A surface where a helix runs out into a loop poses a mixed chemical problem. Charged and polar groups that are comfortable in water lie beside hydrocarbon side chains, and a binder must replace the water it displaces with suitable partners. The site here is of that kind, on a DUF2492 family protein from an unclassified Vibrio, and the binder is a 113-residue nanobody. Plausible as they may be, the structures and binding effects described here are computed and have not been measured.

Target sequence, possibly one domain of the protein: MAQQIHGHTVLDILSENSLTREELKSYLTEKYGKDVLFHTCQSEGLDFDTLFDFFISKQKVSCVAGKFSSCAANKCAH

Starting nanobody: QVQLVESGGGLVQPGRSLRLSCAASGYQVDSLKMAWYRQAPGKQRELVASISNRGRTNYADSVKGRFTISRDNGKNTVYLQMNSLKPEDTAVYYCNVVFLDYWGQGTQVTVSS

The predicted pose of the binder on its target:
């Protein structure tokens, strides 16, 4: 069964660690399985690349020298 | 494949200072959250200090004002400066890559008169 992980977990990792997209994807794949899916307050069933493209488009992450990081993320609200 | 080697421990009198080093190899840790923990015999391992990717530091209340965590980005190394040492600081000190949950072998610090 594919696991579904809140996108906030990814932002928490990046709030204290600067990682390449590939390093982050590999870590999440190893920890949760290659079929892991993510959810946000507004979307469910996202694969990593869709989730991460969403974070980039909403400026939830920033990139310096190929390493991504974030500020502390707040939980989503309805 | 990540290897962490702690050094700088030893036997010192109360009130003296020690500087611990944690050299990482097999992985670049300069952009990762790093921490120092300690464990005295018969006690649980406790957080001493941490430093984030952006350099934000946190300290246990028992060491605030006496210990300083820092890193040298060019040497892939994290430090713990320990001033005004007390017998209660006696423990094995461990370096930790928090994100990967990888630990060094530890270095003994003994503070005794």
């Amino acid at each position: 069964m594919a696991q579904q992980i809140h996108g906030h977990t990814v932002l928490d990792i990046l709030s204290e660690n600067s990682l390449t997209r590939e390093e982050l994807k590999s870590y999440l794949t190893e920890k949760y399985g290659k079929d892991v899916l993510f959810h946000t307050c507004q979307s469910e069933g996202l694969d990593f690349d869709t989730l991460f493209d969403f974070f980039i488009s909403k400026q939830k992450v920033s990139c310096v020298a190929g390493k991504f990081s974030s500020c502390a993320a707040n939980k989503c609200a309805h | 494949q990540v290897q962490l080697v702690e050094s700088g421990g030893g036997l010192v009198q109360p009130g003296r200072s020690l500087r611990l080093s944690c050299a990482a190899s097999g992985y670049q840790v300069d952009s990762l959250k790093m921490a120092w923990y300690r464990q005295a015999p018969g006690k649980q391992r406790e957080l001493v200090a941490s430093i984030s990717n952006r350099g934000r530091t946190n300290y246990a209340d028992s060491v605030k004002g006496r210990f300083t965590i820092s890193r040298d980005n060019g040497k892939n190394t994290v430090y713990l400066q320990m001033n005004s040492l007390k017998p209660e600081d006696t423990a094995v000190y461990y370096c930790n890559v928090v994100f990967l949950d990888y630990w060094g072998q530890g270095t003994q610090v003994t503070v005794s008169s």

Residues are numbered sequentially along each chain, with no antibody numbering scheme. On the target, I13 to E16 are helical, N17 to L19 form a loop, and Y27 lies in another helix. Nearby are strand residues K67 and S69 and loop residues S70 and C71.

In the starting model, the binder's CDR1 lies along the target's E16 to S18: S31 hydrogen bonds to S18, L32 rests against N17, and K33 forms a salt bridge with E16. From CDR2, S52 touches target E16, N53 bonds to E16 and S18, and R54 reaches S69 and S70. In CDR3, F99 covers target I13, N17, L19 and Y27. Each variant is compared with the baseline, the best design up to that point.

Y27→F/L32→W/F99→L is expected to be a stronger binder than the start. The binder's Y27 in CDR1 only grazes target E23, and the phenylalanine has no lasting contact. W32 lies against target L19, where leucine met N17, while L99 keeps target I13 and Y27 but gives up N17 and L19. Elsewhere, binder N53 gains a hydrogen bond to the backbone of target N17, and binder S31 loses its side-chain bond to the S18 backbone. The hydrophobic groups may fit better in this arrangement, but no single swap can be credited. All three enter the baseline.

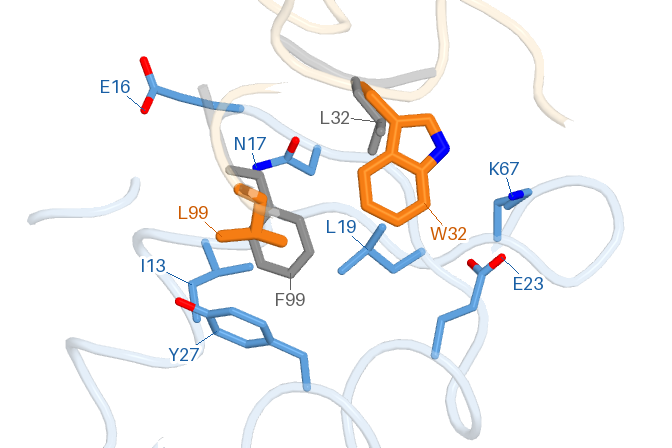
F99→L and L32→W near target I13, N17, L19 and Y27, with old side chains in gray, new ones in orange and target residues in blue. Only one of the repeated predictions is pictured each time, with dashes for its possible hydrogen bonds; the text counts only contacts that most of the models share.

K33→H, in CDR1, is predicted to be damaging. Histidine still touches target E16, hydrogen bonds to it and keeps the backbone bond to N17. However, the salt bridge and a backbone-to-backbone bond with E16 are gone. Histidine is shorter than lysine and mostly uncharged at neutral pH, which probably makes it a poorer partner for a carboxylate. K33 stays.

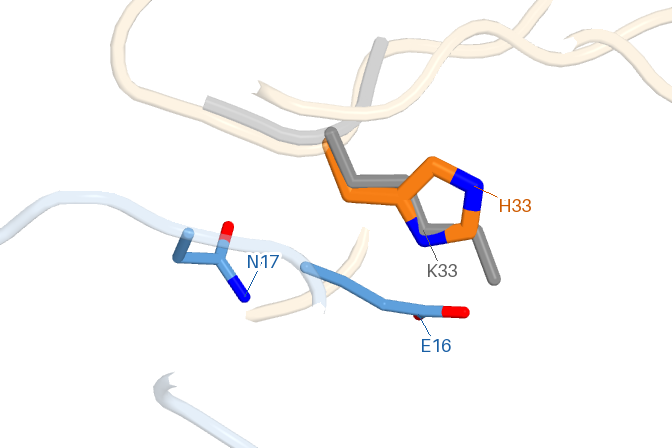
K33→H beside target E16 and N17.

With S31→I/R54→D/T57→A, the nanobody is far less likely to bind, by the model. No reliable placement on the target emerges, so there are no new contacts to inspect. In the baseline, binder S31 pairs its backbone with target S18, R54 bonds to S69 and leans on C71, and T57 makes no persistent contact. A branched side chain at 31 or the charge reversal at 54 could be responsible, but the effects cannot be separated, and none of the swaps is kept.

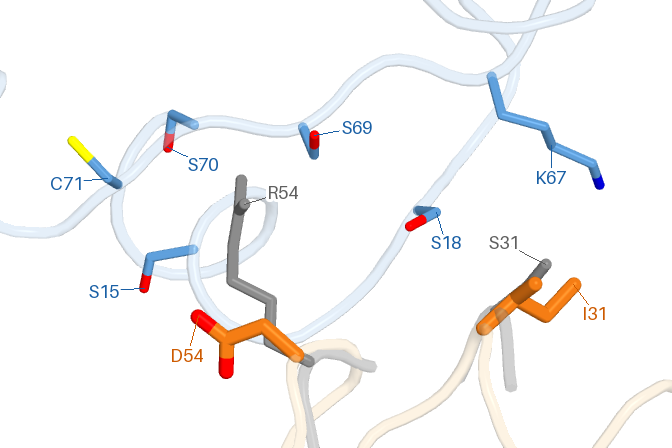
S31→I and R54→D with target S18, K67, S69, S70 and C71.

N53→K, in CDR2, is predicted to be severely damaging, and the complex can no longer be modelled with confidence. The asparagine nestles against target E16 and N17, bonding to the backbone of both and to S18. Its short amide can donate and accept hydrogen bonds, whereas lysine's side chain only donates and carries its charge much farther out. That geometry seems unsuited to such a close network, and N53 is retained.

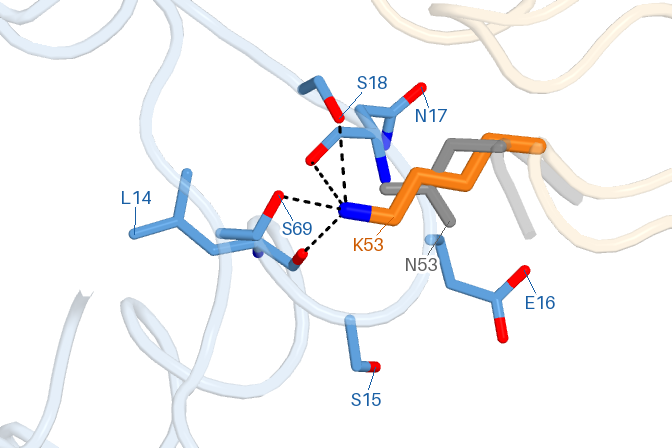
N53→K next to target E16, N17 and S18.

The N53→P variant is also expected to be a much weaker binder, again without a trustworthy docked structure. Proline has neither a side-chain amide nor a backbone NH, and its ring restricts the shape of the loop. It probably cannot reproduce the asparagine's bonds to target E16, N17 and S18. The baseline is unchanged.

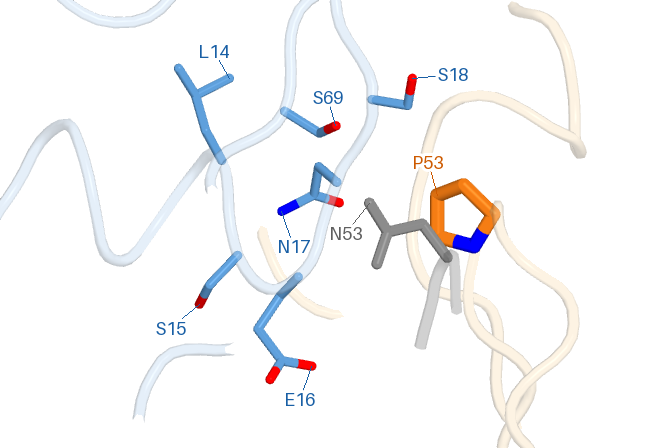
N53→P next to target E16, N17 and S18.

One position earlier in CDR2, S52→N is predicted to be advantageous. Both serine and asparagine sit against target E16, so the contacts alone do not explain the gain. The larger side chain may fill the space beside the glutamate more completely. N52 joins the baseline.

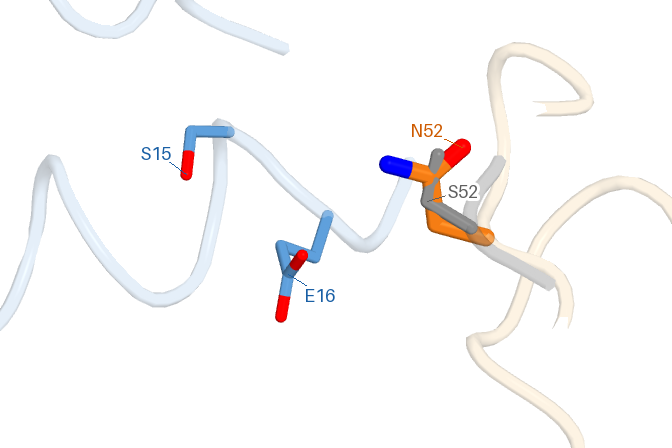
S52→N beside target S15 and E16.

Repeated with N52 in place, K33→H again leaves the nanobody less likely to bind, by the model. Histidine keeps the contact with target E16 and the backbone bond to N17, but loses the salt bridge. This time the baseline lysine has no backbone pairing with E16 to lose, which points more directly to the charge as the missing feature. Lysine is kept.

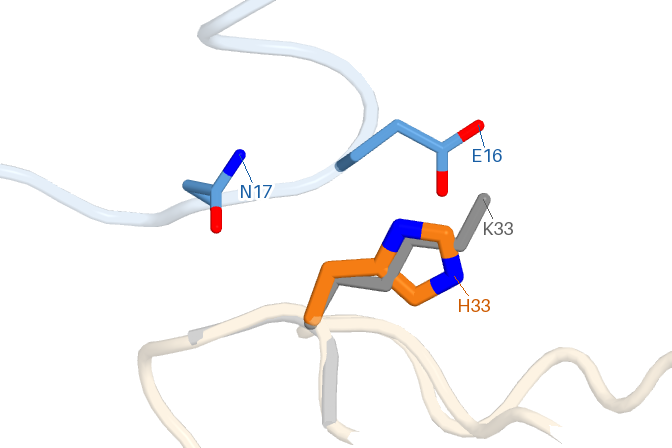
K33→H with target E16 and N17.

S31→D, in CDR1, is predicted to be tolerated, with no clear change. Aspartate preserves the backbone pairing and side-chain contact with target S18, and adds a salt bridge to target K67. The new ion pair may earn little because both charges are already well solvated by water. The baseline keeps S31.

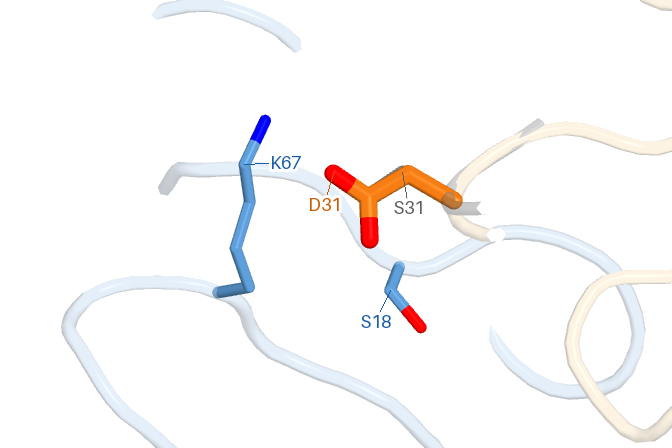
S31→D near target S18 and K67.

For S31→V, the expectation is a much weaker binder. Valine retains the backbone bond and the contact with target S18. The differences lie elsewhere: binder W32 now touches target N17, and binder R54 loses its bond to the backbone of S70. These shifts hardly account for so large a drop. Valine branches right next to the backbone, unlike serine or aspartate, and may strain the loop or nudge the binder out of position. It is discarded.

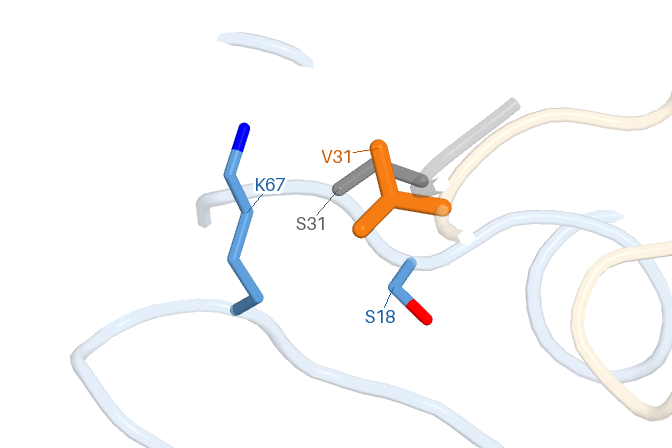
S31→V near target S18 and K67.

N52→I is about as likely to bind as the baseline, by the model. Isoleucine lies against target E16 just as asparagine does. Since a purely hydrocarbon side chain serves equally well, the earlier gain over serine more plausibly reflects size than polarity. N52 remains.

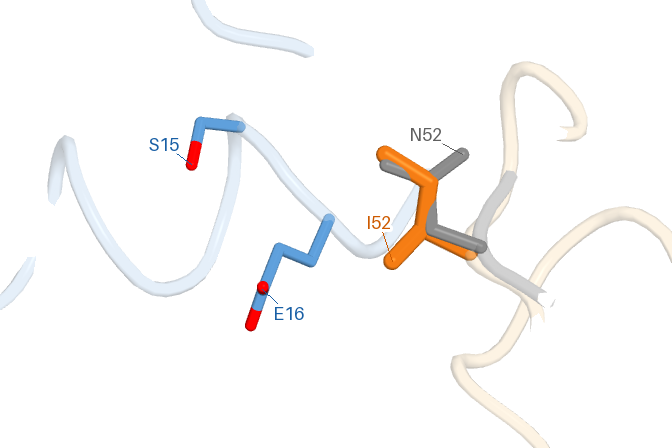
N52→I beside target S15 and E16.

In CDR3, L99→V is predicted to be highly damaging. Leucine touches both I13 and Y27 of the target. Valine keeps Y27 and adds a backbone hydrogen bond to it, but no longer reaches I13. Being a carbon shorter, it probably leaves part of this hydrophobic patch uncovered, a loss the new bond does not repay. L99 stays.

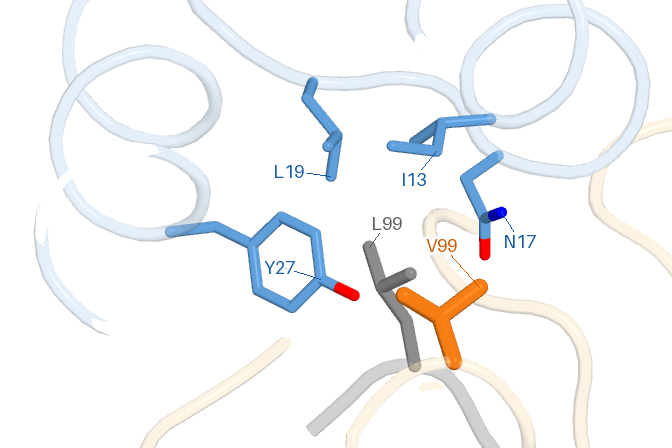
L99→V among target I13, N17, L19 and Y27.

S31→G is predicted to be tolerated. Glycine loses the side-chain contact with target S18 but keeps the backbone-to-backbone bond. This suggests that position 31 contributes mainly through its main chain, provided the side chain does not interfere. With nothing gained, serine is retained.

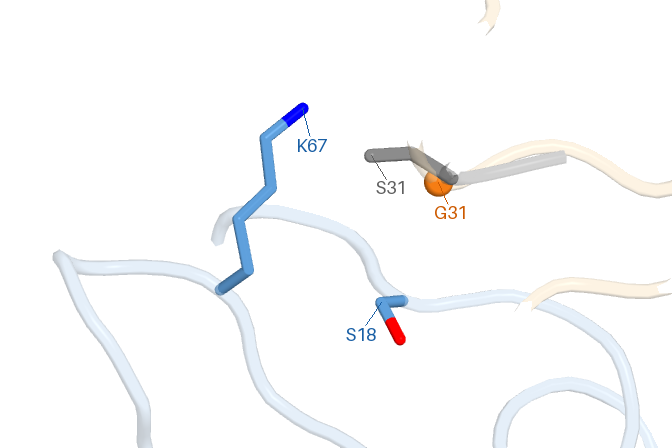
S31→G near target S18 and K67.

The K33→N/N53→Q/L100→I variant is expected to be a far weaker binder, and its position on the target is too uncertain to read contacts from. It removes the charge that pairs with target E16, lengthens the amide that bonds along E16 to S18, and alters a CDR3 residue that only skims target Y27. Earlier results make the swaps at 33 and 53 the likelier causes, though neither is isolated here. The baseline stands.

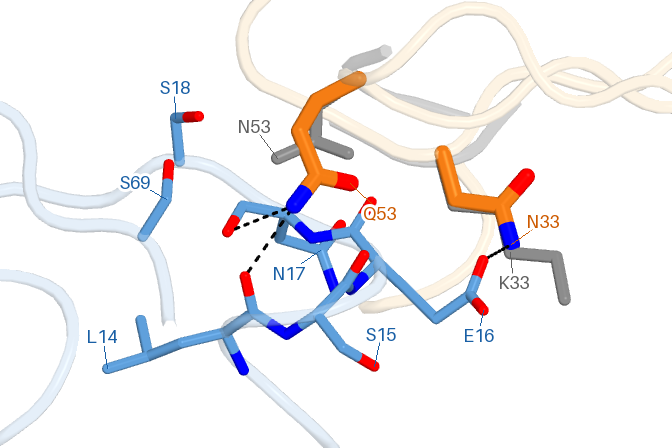
N53→Q and K33→N around target E16, N17 and S18.

L99→K makes the nanobody less likely to bind, by the model. Lysine still lies against target Y27, but loses I13 and brings its positive charge close to the target's K31. As with valine, leaving I13 probably costs hydrophobic contact, and here charge repulsion may contribute. Leucine is kept.

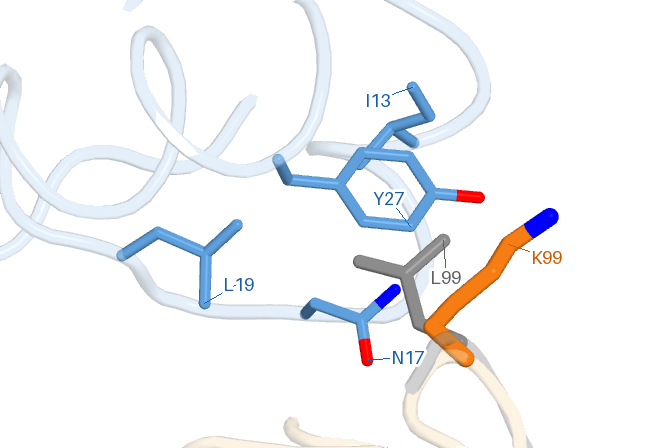
L99→K among target I13, N17, L19 and Y27.

A weaker binder is also expected from K33→Q. Glutamine maintains the contact with target E16 and the backbone bond to N17, but cannot form the salt bridge. Two different neutral replacements now fall short, supporting the inference that E16 is best met by a positive charge. K33 remains.

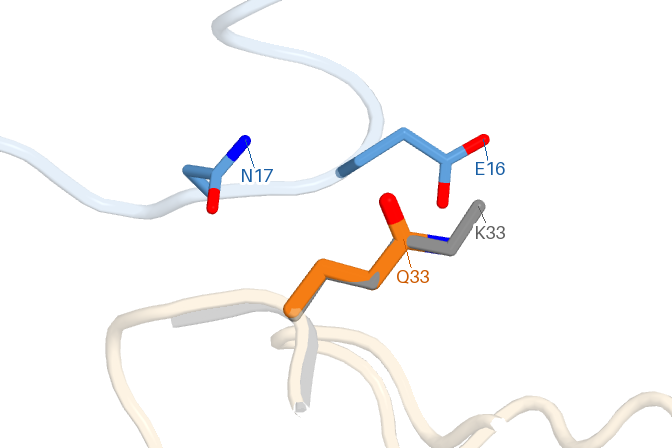
K33→Q beside target E16 and N17.

W32→L, which restores the starting residue in CDR1, is predicted to be advantageous. Tryptophan rests on target L19, while leucine now reaches both L19 and N17. The smaller side chain seems to settle better against the target's loop. The earlier three-swap gain may therefore have come despite the tryptophan, although the background has since changed. L32 enters the baseline.

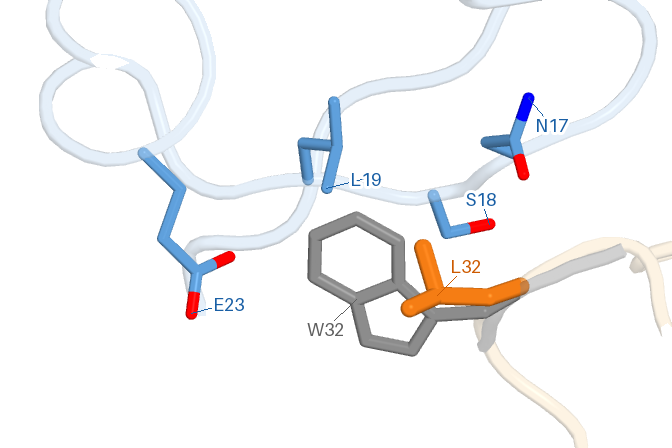
W32→L against target N17, S18 and L19.

The combination S31→G/L32→K/R54→F is predicted to be damaging. G31 keeps the backbone pairing with target S18. K32 holds on to target L19 and forms a salt bridge with E23, but loses N17 and sits near the like-charged K67. F54 gives up the bond to the backbone of target S70 and only brushes S15, S69 and S70. New hydrogen bonds from the backbone of binder D30 to target K67, and from binder N53 to the backbone of target L14, do not compensate. Glycine alone was tolerated on an earlier baseline, so suspicion falls on 32, 54 or both. None of the swaps is carried forward.

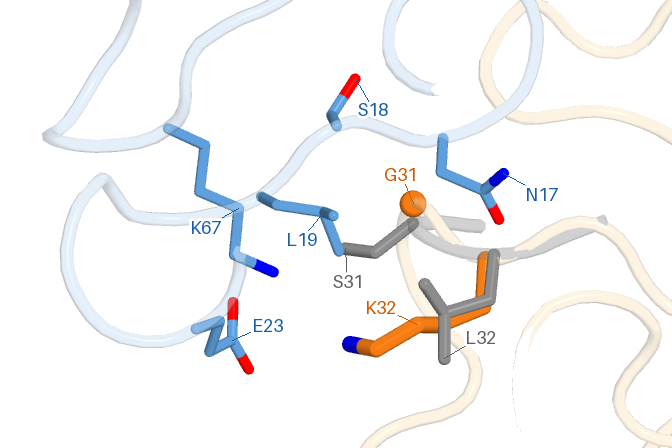
L32→K and S31→G near target N17, S18, L19, E23 and K67.

Q28→D, in CDR1, is expected to bind about as well as the baseline. Glutamine has no regular contact with the target, and aspartate makes only marginal contact with K67. As at position 31, an acid near this lysine brings no evident benefit, and Q28 stays.

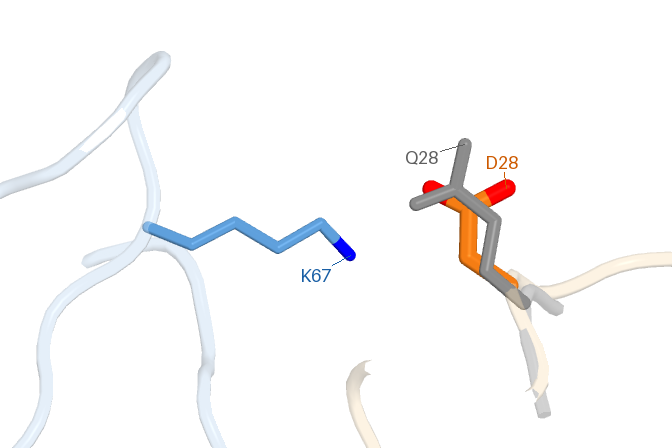
Q28→D near target K67.

L100→D, in CDR3, yields a variant that is less likely to bind, by the model. Both side chains merely graze target Y27, so direct contacts do not explain the loss. A charge here might disturb the loop that presents binder L99. L100 is retained.

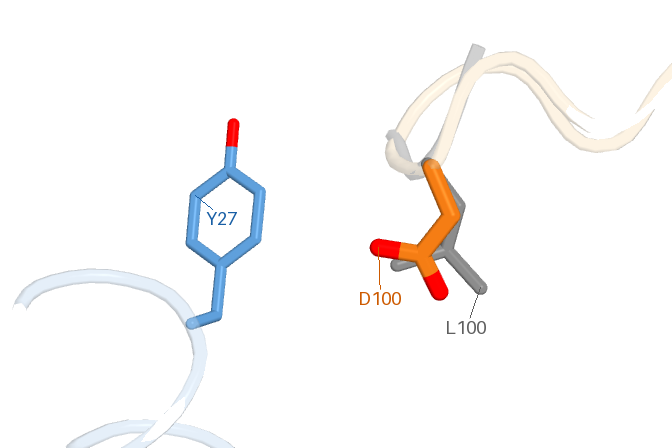
L100→D near target Y27.

The best design overall is the baseline that results from W32→L, differing from the start by Y27→F/S52→N/F99→L. It is expected to be a much stronger binder than the starting nanobody, although its modelled interface is only moderately confident. In this structure, binder N52 also hydrogen bonds to target E16, and binder L99 touches target I13, N17, L19 and Y27.

Final nanobody: QVQLVESGGGLVQPGRSLRLSCAASGFQVDSLKMAWYRQAPGKQRELVASINNRGRTNYADSVKGRFTISRDNGKNTVYLQMNSLKPEDTAVYYCNVVLLDYWGQGTQVTVSS

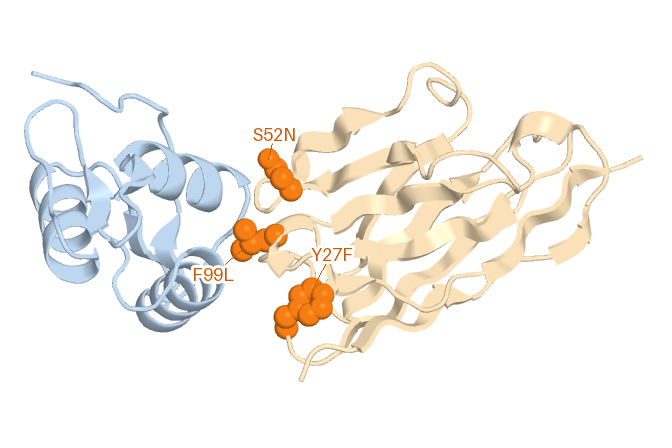
The whole final complex, with the target in pale blue, the binder in pale orange and the side chains that differ from the start as orange spheres.

For this target, the predictions favor a binder that follows the E16 to S18 stretch closely and covers the neighboring hydrophobic patch. At the polar center, they favor binder N53 for its short hydrogen-bonding amide, a positive K33 against target E16, and a side chain larger than serine at 52, either asparagine or isoleucine. Binder position 31 pairs with target S18 through its backbone and accepts serine, glycine or aspartate. Leucine is favored at binder 32, against target N17 and L19, and at 99, where it spans target I13 and Y27. Binder R54 offers a hydrogen bond to the backbone of target S70, though its contribution is never tested alone.

The predictions argue against lysine or proline at binder 53, a neutral residue at 33, valine at 31, tryptophan at 32, valine or lysine at 99, and aspartate at 100. Acids placed near target K67 bring no predicted gain, so the modelled priority is a close fit at the center of the site over extra charges at its edge.